The starting design is an antibody Fv that sits against a helix of a J domain-containing protein from Myxococcota and reaches the loops beside it. All structures here are modelled, so read every effect on binding as a prediction, not a measurement.

Target: MSYREARELARLRHELRQRLLSSHGDGAQAVLARFRQAAEVHSSTSPELRGEYERWKLRFELLMNAPRPN

Starting design: VH: EVQLVESGGGLVQPGGSLRLSCAASGFTFSKYVMSWVRQAPGKGPEWVANISPSGDSTHYVDSVKGRFTISRDNAKNSLYLQMNSLRAEDTAVYYCARGMGKSVNLHYWGQGTLVTVSS VL: DIQMTQSPSSLSASVGDRVTVTCRASEFINYQLNWYQQKPGKAPKVLIYAAFLLKSGVPSRFSGSGSGTDFTLTISSLQPEDFATYYCQQFYFYPTTFGQGTKLEIK

Predicted complex (target, then binder):
Amino acid sequence: MSYREARELARLRHELRQRLLSSHGDGAQAVLARFRQAAEVHSSTSPELRGEYERWKLRFELLMNAPRPN
Amino acid sequence: EVQLVESGGGLVQPGGSLRLSCAASGFTFSKYVMSWVRQAPGKGPEWVANISPSGDSTHYVDSVKGRFTISRDNAKNSLYLQMNSLRAEDTAVYYCARGMGKSVNLHYWGQGTLVTVSS
Amino acid sequence: DIQMTQSPSSLSASVGDRVTVTCRASEFINYQLNWYQQKPGKAPKVLIYAAFLLKSGVPSRFSGSGSGTDFTLTISSLQPEDFATYYCQQFYFYPTTFGQGTKLEIK
Repeated sequence: MSYREARELARLRHELRQRLLSSHGDGAQAVLARFRQAAEVHSSTSPELRGEYERWKLRFELLMNAPRPN
Repeated sequence: EVQLVESGGGLVQPGGSLRLSCAASGFTFSKYVMSWVRQAPGKGPEWVANISPSGDSTHYVDSVKGRFTISRDNAKNSLYLQMNSLRAEDTAVYYCARGMGKSVNLHYWGQGTLVTVSS
Repeated sequence: DIQMTQSPSSLSASVGDRVTVTCRASEFINYQLNWYQQKPGKAPKVLIYAAFLLKSGVPSRFSGSGSGTDFTLTISSLQPEDFATYYCQQFYFYPTTFGQGTKLEIK
């Protein structure tokens, strides 16, 4: 993985933290998609990225699956 | 393979009672939120009730509160809906549905059981 | 309760067409929306959850988009087996309500 690619992953992680931990998932769709793509591109050299993607996706899924009482 | 099989539907008069069952297989039943959803003829689905994995938390649509009781028996992998004081508007196909883990999303549905409430 | 309004109520399209159906919530529901396909005599089947996540085993010609109050289901190239009624459902507030459906007919 190149230095540029590592910097992009760090930016995506920061954005995911902002979207999922601070903003209730607002704008998360595009960031999740970019992270998934990076994990697929690097699947042979950095297979741990798929697991990391699945953990971010699960956090988003949990945010989206808890209805509020009326 | 996830399977949900409803039973206990039938014809009942207004004011009557009926108990629906849903037999679950192919997954660890006690880990999932379970739901009942009904669909009146020619209409869209209507969520009726759900129950937490342990059975400690339940939610109902207002039109059935006080009349319907959702319950589960985790030892028997079974979900139940006790329906009392039935009305014509309760006529529907009743589906058992499962979420993903503690999720209330309806990812798996049974084939349904028909309840007809008519004089 | 949150009302879900689908449009159109019905449409006809040809095999190979790109089809778009919409769902509007009466209040903000974030991404807490599912899309379902239902064929006559069958239970609904989930296609899309969390507004844009494709359920495993669902063909990639199905996609979802939107957040807040306005949501879209798209079929990029309509197939004969896509004849069905499509429903949206919100999971933001109890009771978790469905739209009234969009019936898709194939010419």

Numbering runs sequentially along each chain, and residues without a heavy-chain or light-chain label belong to the target. Light-chain CDR-L1 and CDR-L2 cover F60 and M64 on the helix, CDR-L3 follows the tail at P67 and R68, and heavy-chain CDR-H3 meets N65 and P67. Each mutant is made from, and compared with, the working design, meaning the best so far.

Heavy-chain S103 rests against N65, while light-chain F91 grazes M64, A66 and P67. Can you tell whether heavy-chain S103T/light-chain F91P gains or loses affinity? It is predicted to lose a great deal. No reliable pose emerges, so contacts cannot explain why, though proline may distort CDR-L3 or threonine may crowd N65.

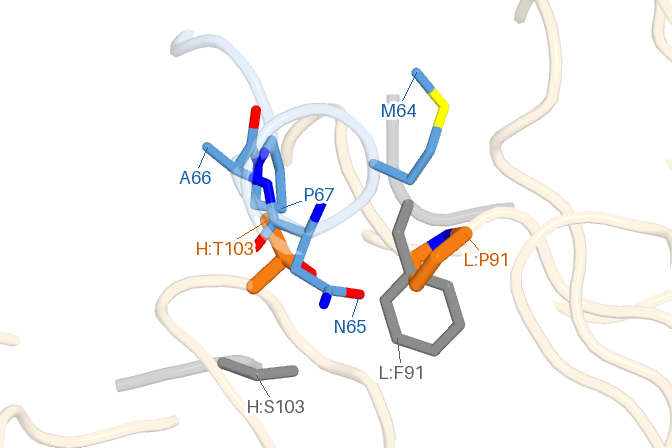
Heavy-chain S103T/light-chain F91P near M64, N65, A66 and P67, with old side chains gray, new ones orange and target residues blue. The close-ups each come from a single predicted structure, whose polar contacts are dashed; the description keeps to bonds found in a majority of the models.

Light-chain F52 lies against Q29 and F60, and light-chain Y92 holds R68 through packing and a backbone hydrogen bond. Does light-chain F52T/Y92W bind less well than the working design? Yes, less well, by prediction. Its placement is uncertain, but threonine may cover F60 poorly, or tryptophan may fit awkwardly by the tail.

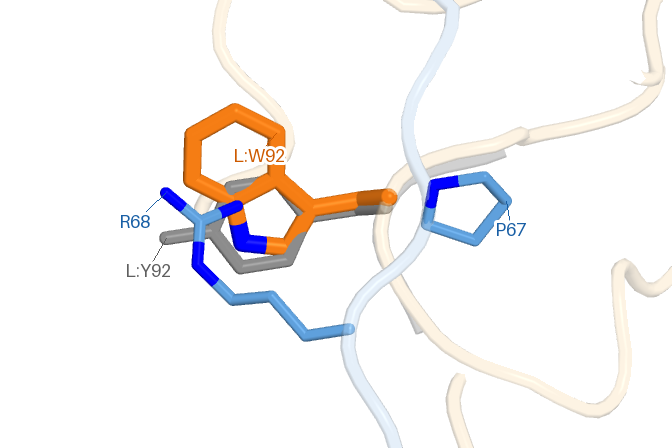
Light-chain Y92W beside P67 and R68.

Light-chain Y94 and T96 both touch P67, and the tyrosine's backbone hydrogen-bonds to R68 and N70. Is light-chain Y94W/T96S a poorer binder? Yes, it is modelled as far poorer, with no dependable pose. Reshaping two neighbours of P67 at once may spoil its seat.

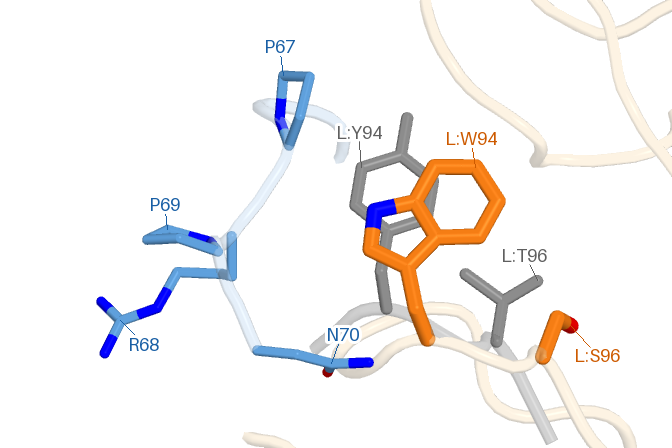
Light-chain Y94W/T96S along target residues P67 to N70.

Light-chain F28 has no steady hold on the target, while light-chain T96 touches P67. If we introduce light-chain F28Y/T96S, should we expect improvement? Yes, improvement is expected, and both swaps carry forward. The tyrosine brushes D26, the serine lets go of P67, and light-chain Y94 loses its backbone bond to R68. These contacts hardly explain the gain, although a hydroxyl may suit the polar D26. Since the serine is tolerated here, light-chain Y94W becomes the likelier culprit in the previous mutant.

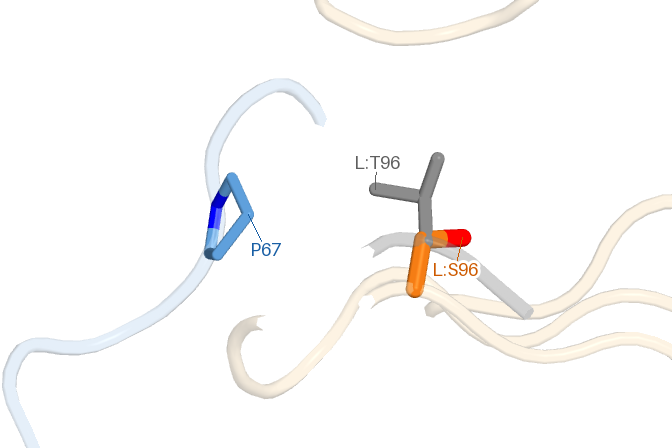
Light-chain T96S beside P67.

Heavy-chain S103 now both touches and hydrogen-bonds to N65. What would you predict heavy-chain S103G does to complex formation? Formation is predicted to be favoured, and this becomes the working design. Glycine scarcely reaches N65, but the backbones of heavy-chain M100 and N105 gain hydrogen bonds to it. Removing a side chain probably lets the loop's main chain settle around the target's amide.

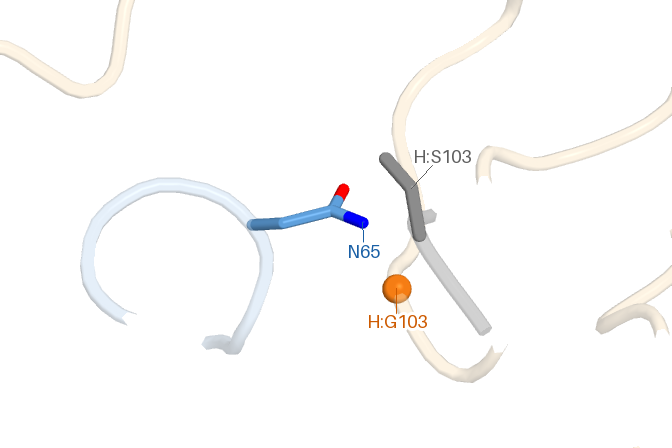
Heavy-chain S103G beside N65.

Light-chain N30 hydrogen-bonds to the H24 backbone and touches M64, while light-chain Y31 covers Q29, F60 and M64. Would you say light-chain N30M/Y31R gains or loses affinity? Computed affinity drops sharply. There is no trustworthy pose to inspect, but replacing an aromatic ring with a charge beside a hydrophobic patch is a plausible cost.

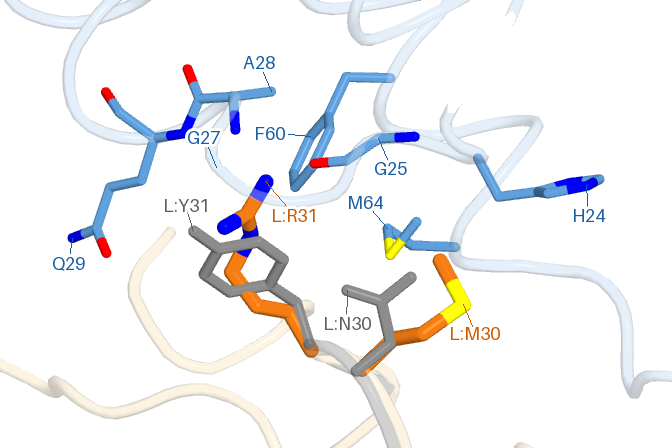
Light-chain N30M/Y31R near H24, Q29, F60 and M64.

Light-chain Y31G removes that same ring from Q29, F60 and M64, with no other swap. Does this mutant bind less well? Yes, it is predicted to bind much less well, and its position is unresolved. The loss belongs to this swap alone, probably because glycine leaves the patch uncovered and loosens the loop.

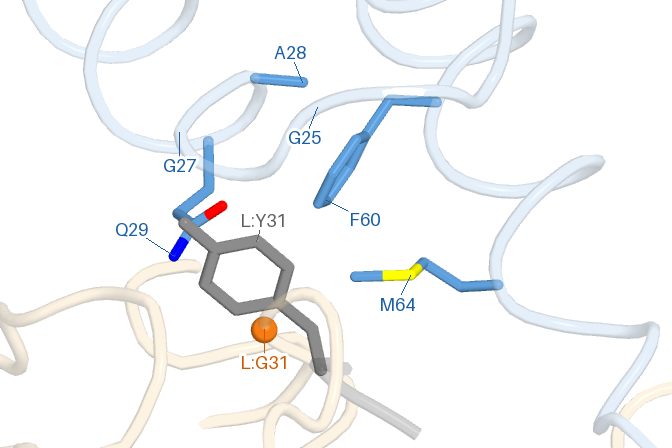
Light-chain Y31G near Q29, F60 and M64.

Heavy-chain M100 leans on E61 and bonds to N65 through its backbone, while light-chain N30 contacts the H24 backbone and M64. Is heavy-chain M100K/light-chain N30Y a poorer binder? No, it is modelled as a better one, and both swaps are kept. The lysine forms a salt bridge with E61 and retains the backbone bond. The tyrosine lies against H24 and D26, while light-chain Y28 settles onto D26 and light-chain Q32 bonds to H24. Charge pairing and fuller loop coverage may together outweigh the packing lost at light-chain A50 and F93.

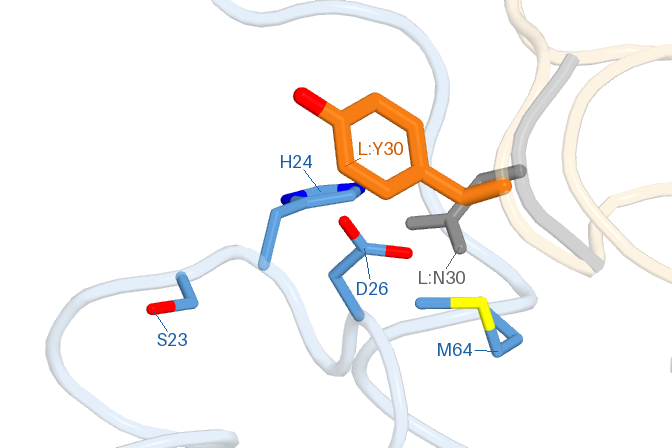
Light-chain N30Y near S23, H24, D26 and M64.

Heavy-chain Y32 makes no lasting target contact, whereas light-chain Y30 now covers H24 and D26. Should we expect heavy-chain Y32H/light-chain Y30R to improve the binder? No, expect a steep decline. The histidine stays out of contact, and the arginine touches H24 and M64 and forms a salt bridge with D26. However, light-chain Y28 loses its packing on D26, light-chain Q32 its bond to H24, and heavy-chain K100 its bond to N65. A salt bridge apparently need not repay the disturbance around it.

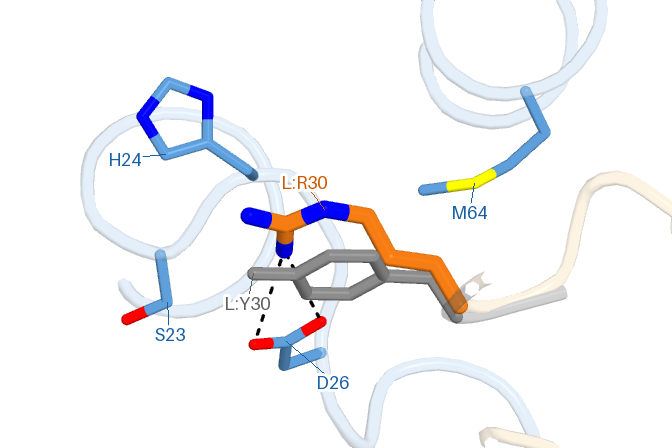
Light-chain Y30R near S23, H24, D26 and M64.

Light-chain A50 only skims F60 and M64, and light-chain Y30 still covers H24 and D26. How would light-chain Y30P/A50L affect complex formation? It is predicted to be disfavoured. Leucine reaches F60, E61, M64 and N65, but proline merely grazes M64, light-chain Y28 loses its grip on D26, and heavy-chain K100 loses its bond to N65. These losses seem to outweigh the added helix packing.

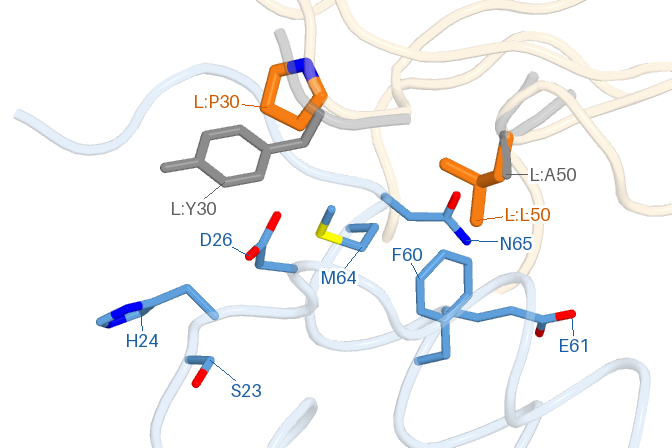
Light-chain Y30P/A50L with H24, D26, F60, E61, M64 and N65.

Heavy-chain G101 has no stable target partner, and light-chain F52 rests on Q29 and F60. Can you say whether heavy-chain G101D/light-chain F52Y gains or loses affinity? A large loss is predicted. Without a reliable pose we can only guess that aspartate is repelled by E61, or that the added hydroxyl sits poorly near F60.

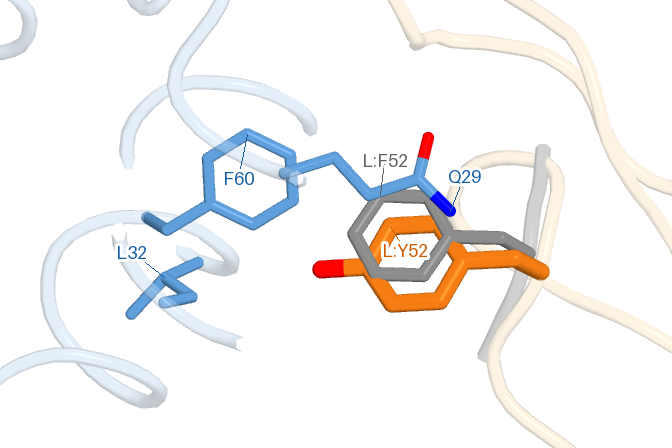
Light-chain F52Y near Q29, L32 and F60.

Heavy-chain G101 remains unengaged, while light-chain Y92 lies against R68 and pairs with its backbone. Does heavy-chain G101T/light-chain Y92R bind less well? No, it is predicted to bind better and becomes the working design. Threonine touches L62 and hydrogen-bonds to N65, a natural use of its methyl and hydroxyl groups. Arginine keeps the R68 contacts and adds packing and a hydrogen bond at H24. Together these gains appear to offset its like charge near R68 and the bonds lost from heavy-chain K100 to N65 and light-chain Y31 to Q29.

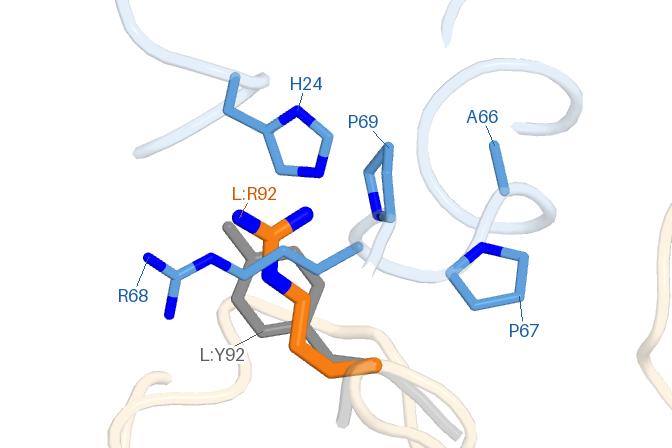
Light-chain Y92R near H24, P67 and R68.

Heavy-chain T101 now spans L62 and N65, and heavy-chain N105 nestles against N65, bonding through both backbone and side chain. Is heavy-chain T101M/N105L a poorer binder? Yes, far poorer in the prediction. Methionine touches E61, L62 and N65, and leucine keeps the packing and backbone bond, but both side-chain hydrogen bonds vanish. Enclosing the N65 amide without enough polar partners is probably costly.

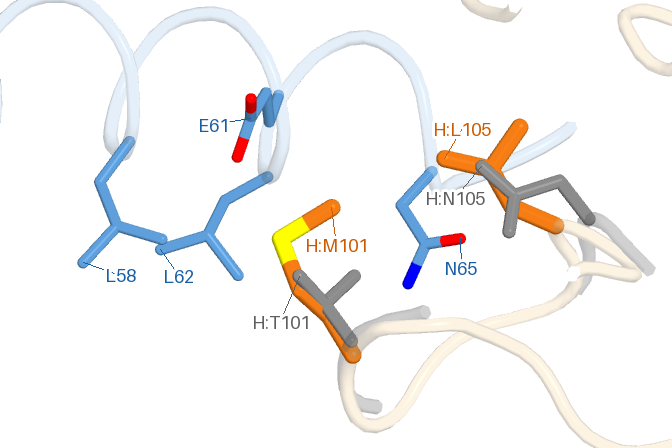
Heavy-chain T101M/N105L near L58, E61, L62 and N65.

Heavy-chain G103 just brushes N65, while heavy-chain V104 bonds to N65 through its backbone and touches P67. If we introduce heavy-chain G103S/V104P, should binding improve? No, expect a large decline. Serine meets N65 and proline still touches P67, but heavy-chain positions 104 and 105 lose their backbone bonds to N65. Proline lacks a backbone NH and restricts loop shape, which likely compounds the return of the less favoured serine.

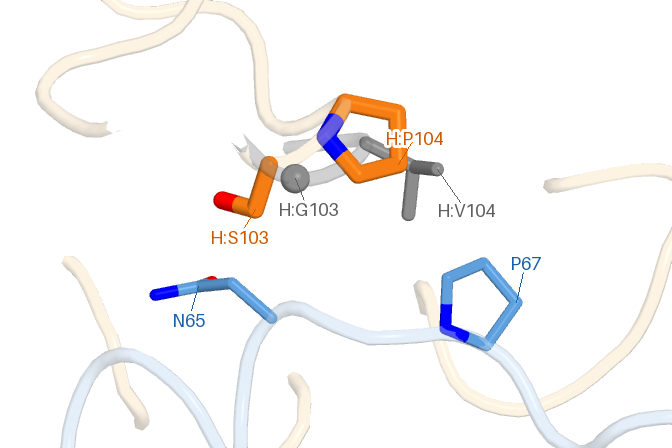
Heavy-chain G103S/V104P beside N65 and P67.

Light-chain Y49, a framework residue, lies against E61 and hydrogen-bonds to it, while heavy-chain T101 holds L62 and N65. Would you expect heavy-chain T101Q/light-chain Y49K to gain or lose affinity? It is computed to lose heavily. Lysine makes a salt bridge with E61, but glutamine finds no steady contact, and heavy-chain V104 and N105 each lose a backbone bond to N65. With heavy-chain K100 already pairing with E61, another charge may offer little compensation.

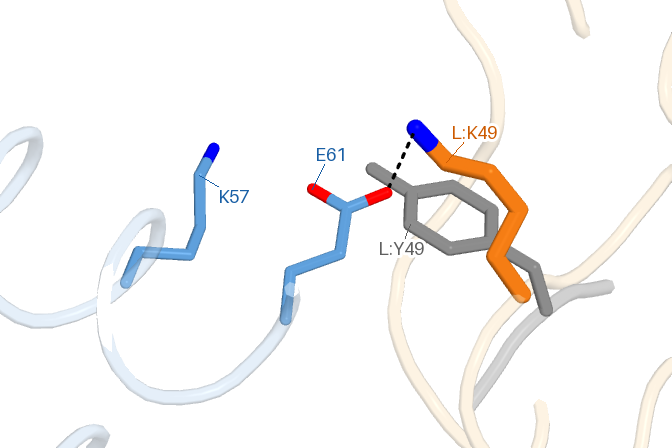
Light-chain Y49K beside K57 and E61.

Light-chain Y31 still covers Q29, F60 and M64. Does light-chain Y31Q bind less well than the working design? Yes, much less well, as modelled. Glutamine retains only F60, and new contacts from light-chain A50, S67 and F91 do not rescue it. As the arginine and glycine mutants also suggest, this patch seems to need a broad aromatic face.

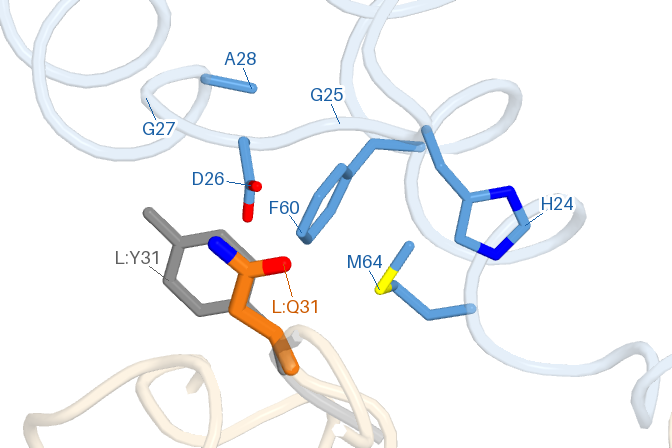
Light-chain Y31Q near target residues H24 to A28, F60 and M64.

Light-chain F93 rests against R68. Is light-chain F93W a poorer binder? Yes, it is predicted to be poorer. Tryptophan rests against R68 too, so the contacts leave the decline unexplained.

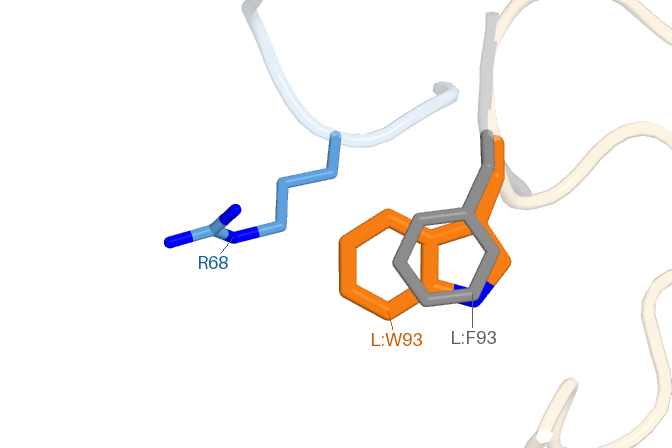
Light-chain F93W beside R68.

Heavy-chain N105 hydrogen-bonds to N65, and light-chain R92 links H24 with R68 despite sharing the latter's charge. What do you predict for complex formation with heavy-chain N105R/light-chain R92Q? It is predicted to be strongly disfavoured, and no convincing pose appears. A long arginine may disrupt the close fit around N65, while glutamine may give up H24.

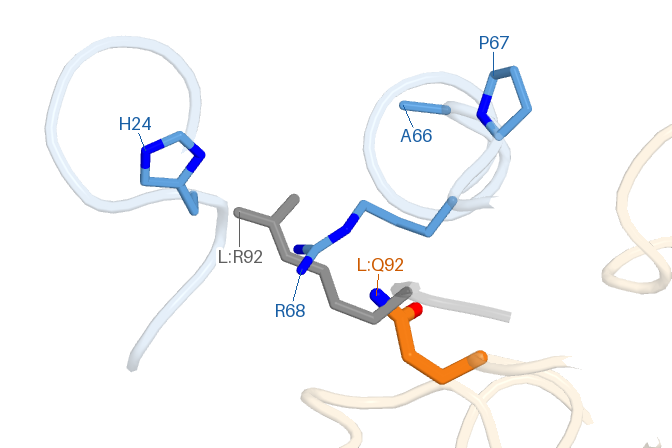
Light-chain R92Q near H24, A66, P67 and R68.

The best design overall therefore carries heavy-chain M100K/G101T/S103G and light-chain F28Y/N30Y/Y92R/T96S. It is predicted to bind far better than the start, and its interface is modelled with confidence.

Final design: VH: EVQLVESGGGLVQPGGSLRLSCAASGFTFSKYVMSWVRQAPGKGPEWVANISPSGDSTHYVDSVKGRFTISRDNAKNSLYLQMNSLRAEDTAVYYCARGKTKGVNLHYWGQGTLVTVSS VL: DIQMTQSPSSLSASVGDRVTVTCRASEYIYYQLNWYQQKPGKAPKVLIYAAFLLKSGVPSRFSGSGSGTDFTLTISSLQPEDFATYYCQQFRFYPSTFGQGTKLEIK

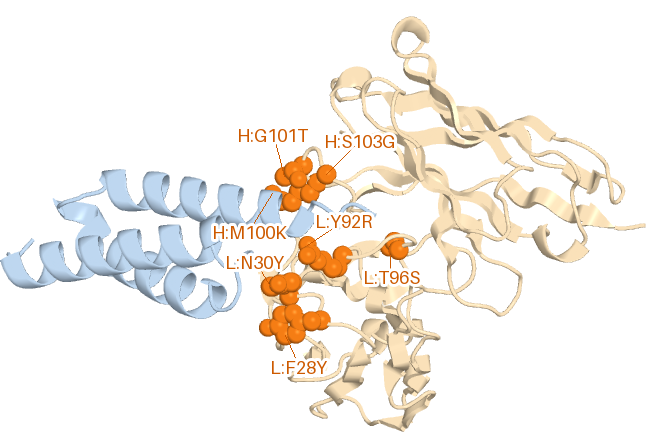
The whole final complex, with the target pale blue, the binder pale orange and side chains that differ from the start as orange spheres.

Against this target, the predictions favour aromatic and hydrophobic cover over F60 and M64. Light-chain Y31 has the clearest support, with light-chain F52 and L53 beside it. At E61 they favour a salt bridge from heavy-chain K100 alongside the ring and hydroxyl of light-chain Y49. Around N65 they favour a compact loop rich in hydrogen bonds, with small polar side chains at heavy-chain T101 and N105, glycine at heavy-chain 103, and an available backbone at heavy-chain V104.

The H24 and D26 loop is best served in these models by tyrosines at light-chain 28 and 30, with light-chain Q32 and R92 bonding to H24. Along the tail, the backbone of light-chain R92 pairs with R68, while light-chain F93 and Y94 lay rings against R68 and P67.

The predictions argue against removing the ring at light-chain 31 or enlarging the one at light-chain 93. Less certainly, because the swaps come in pairs, they disfavour prolines in the contact loops, other tryptophans in CDR-L3, long or greasy replacements for the polar partners of N65, and salt bridges gained at the expense of existing packing and hydrogen bonds.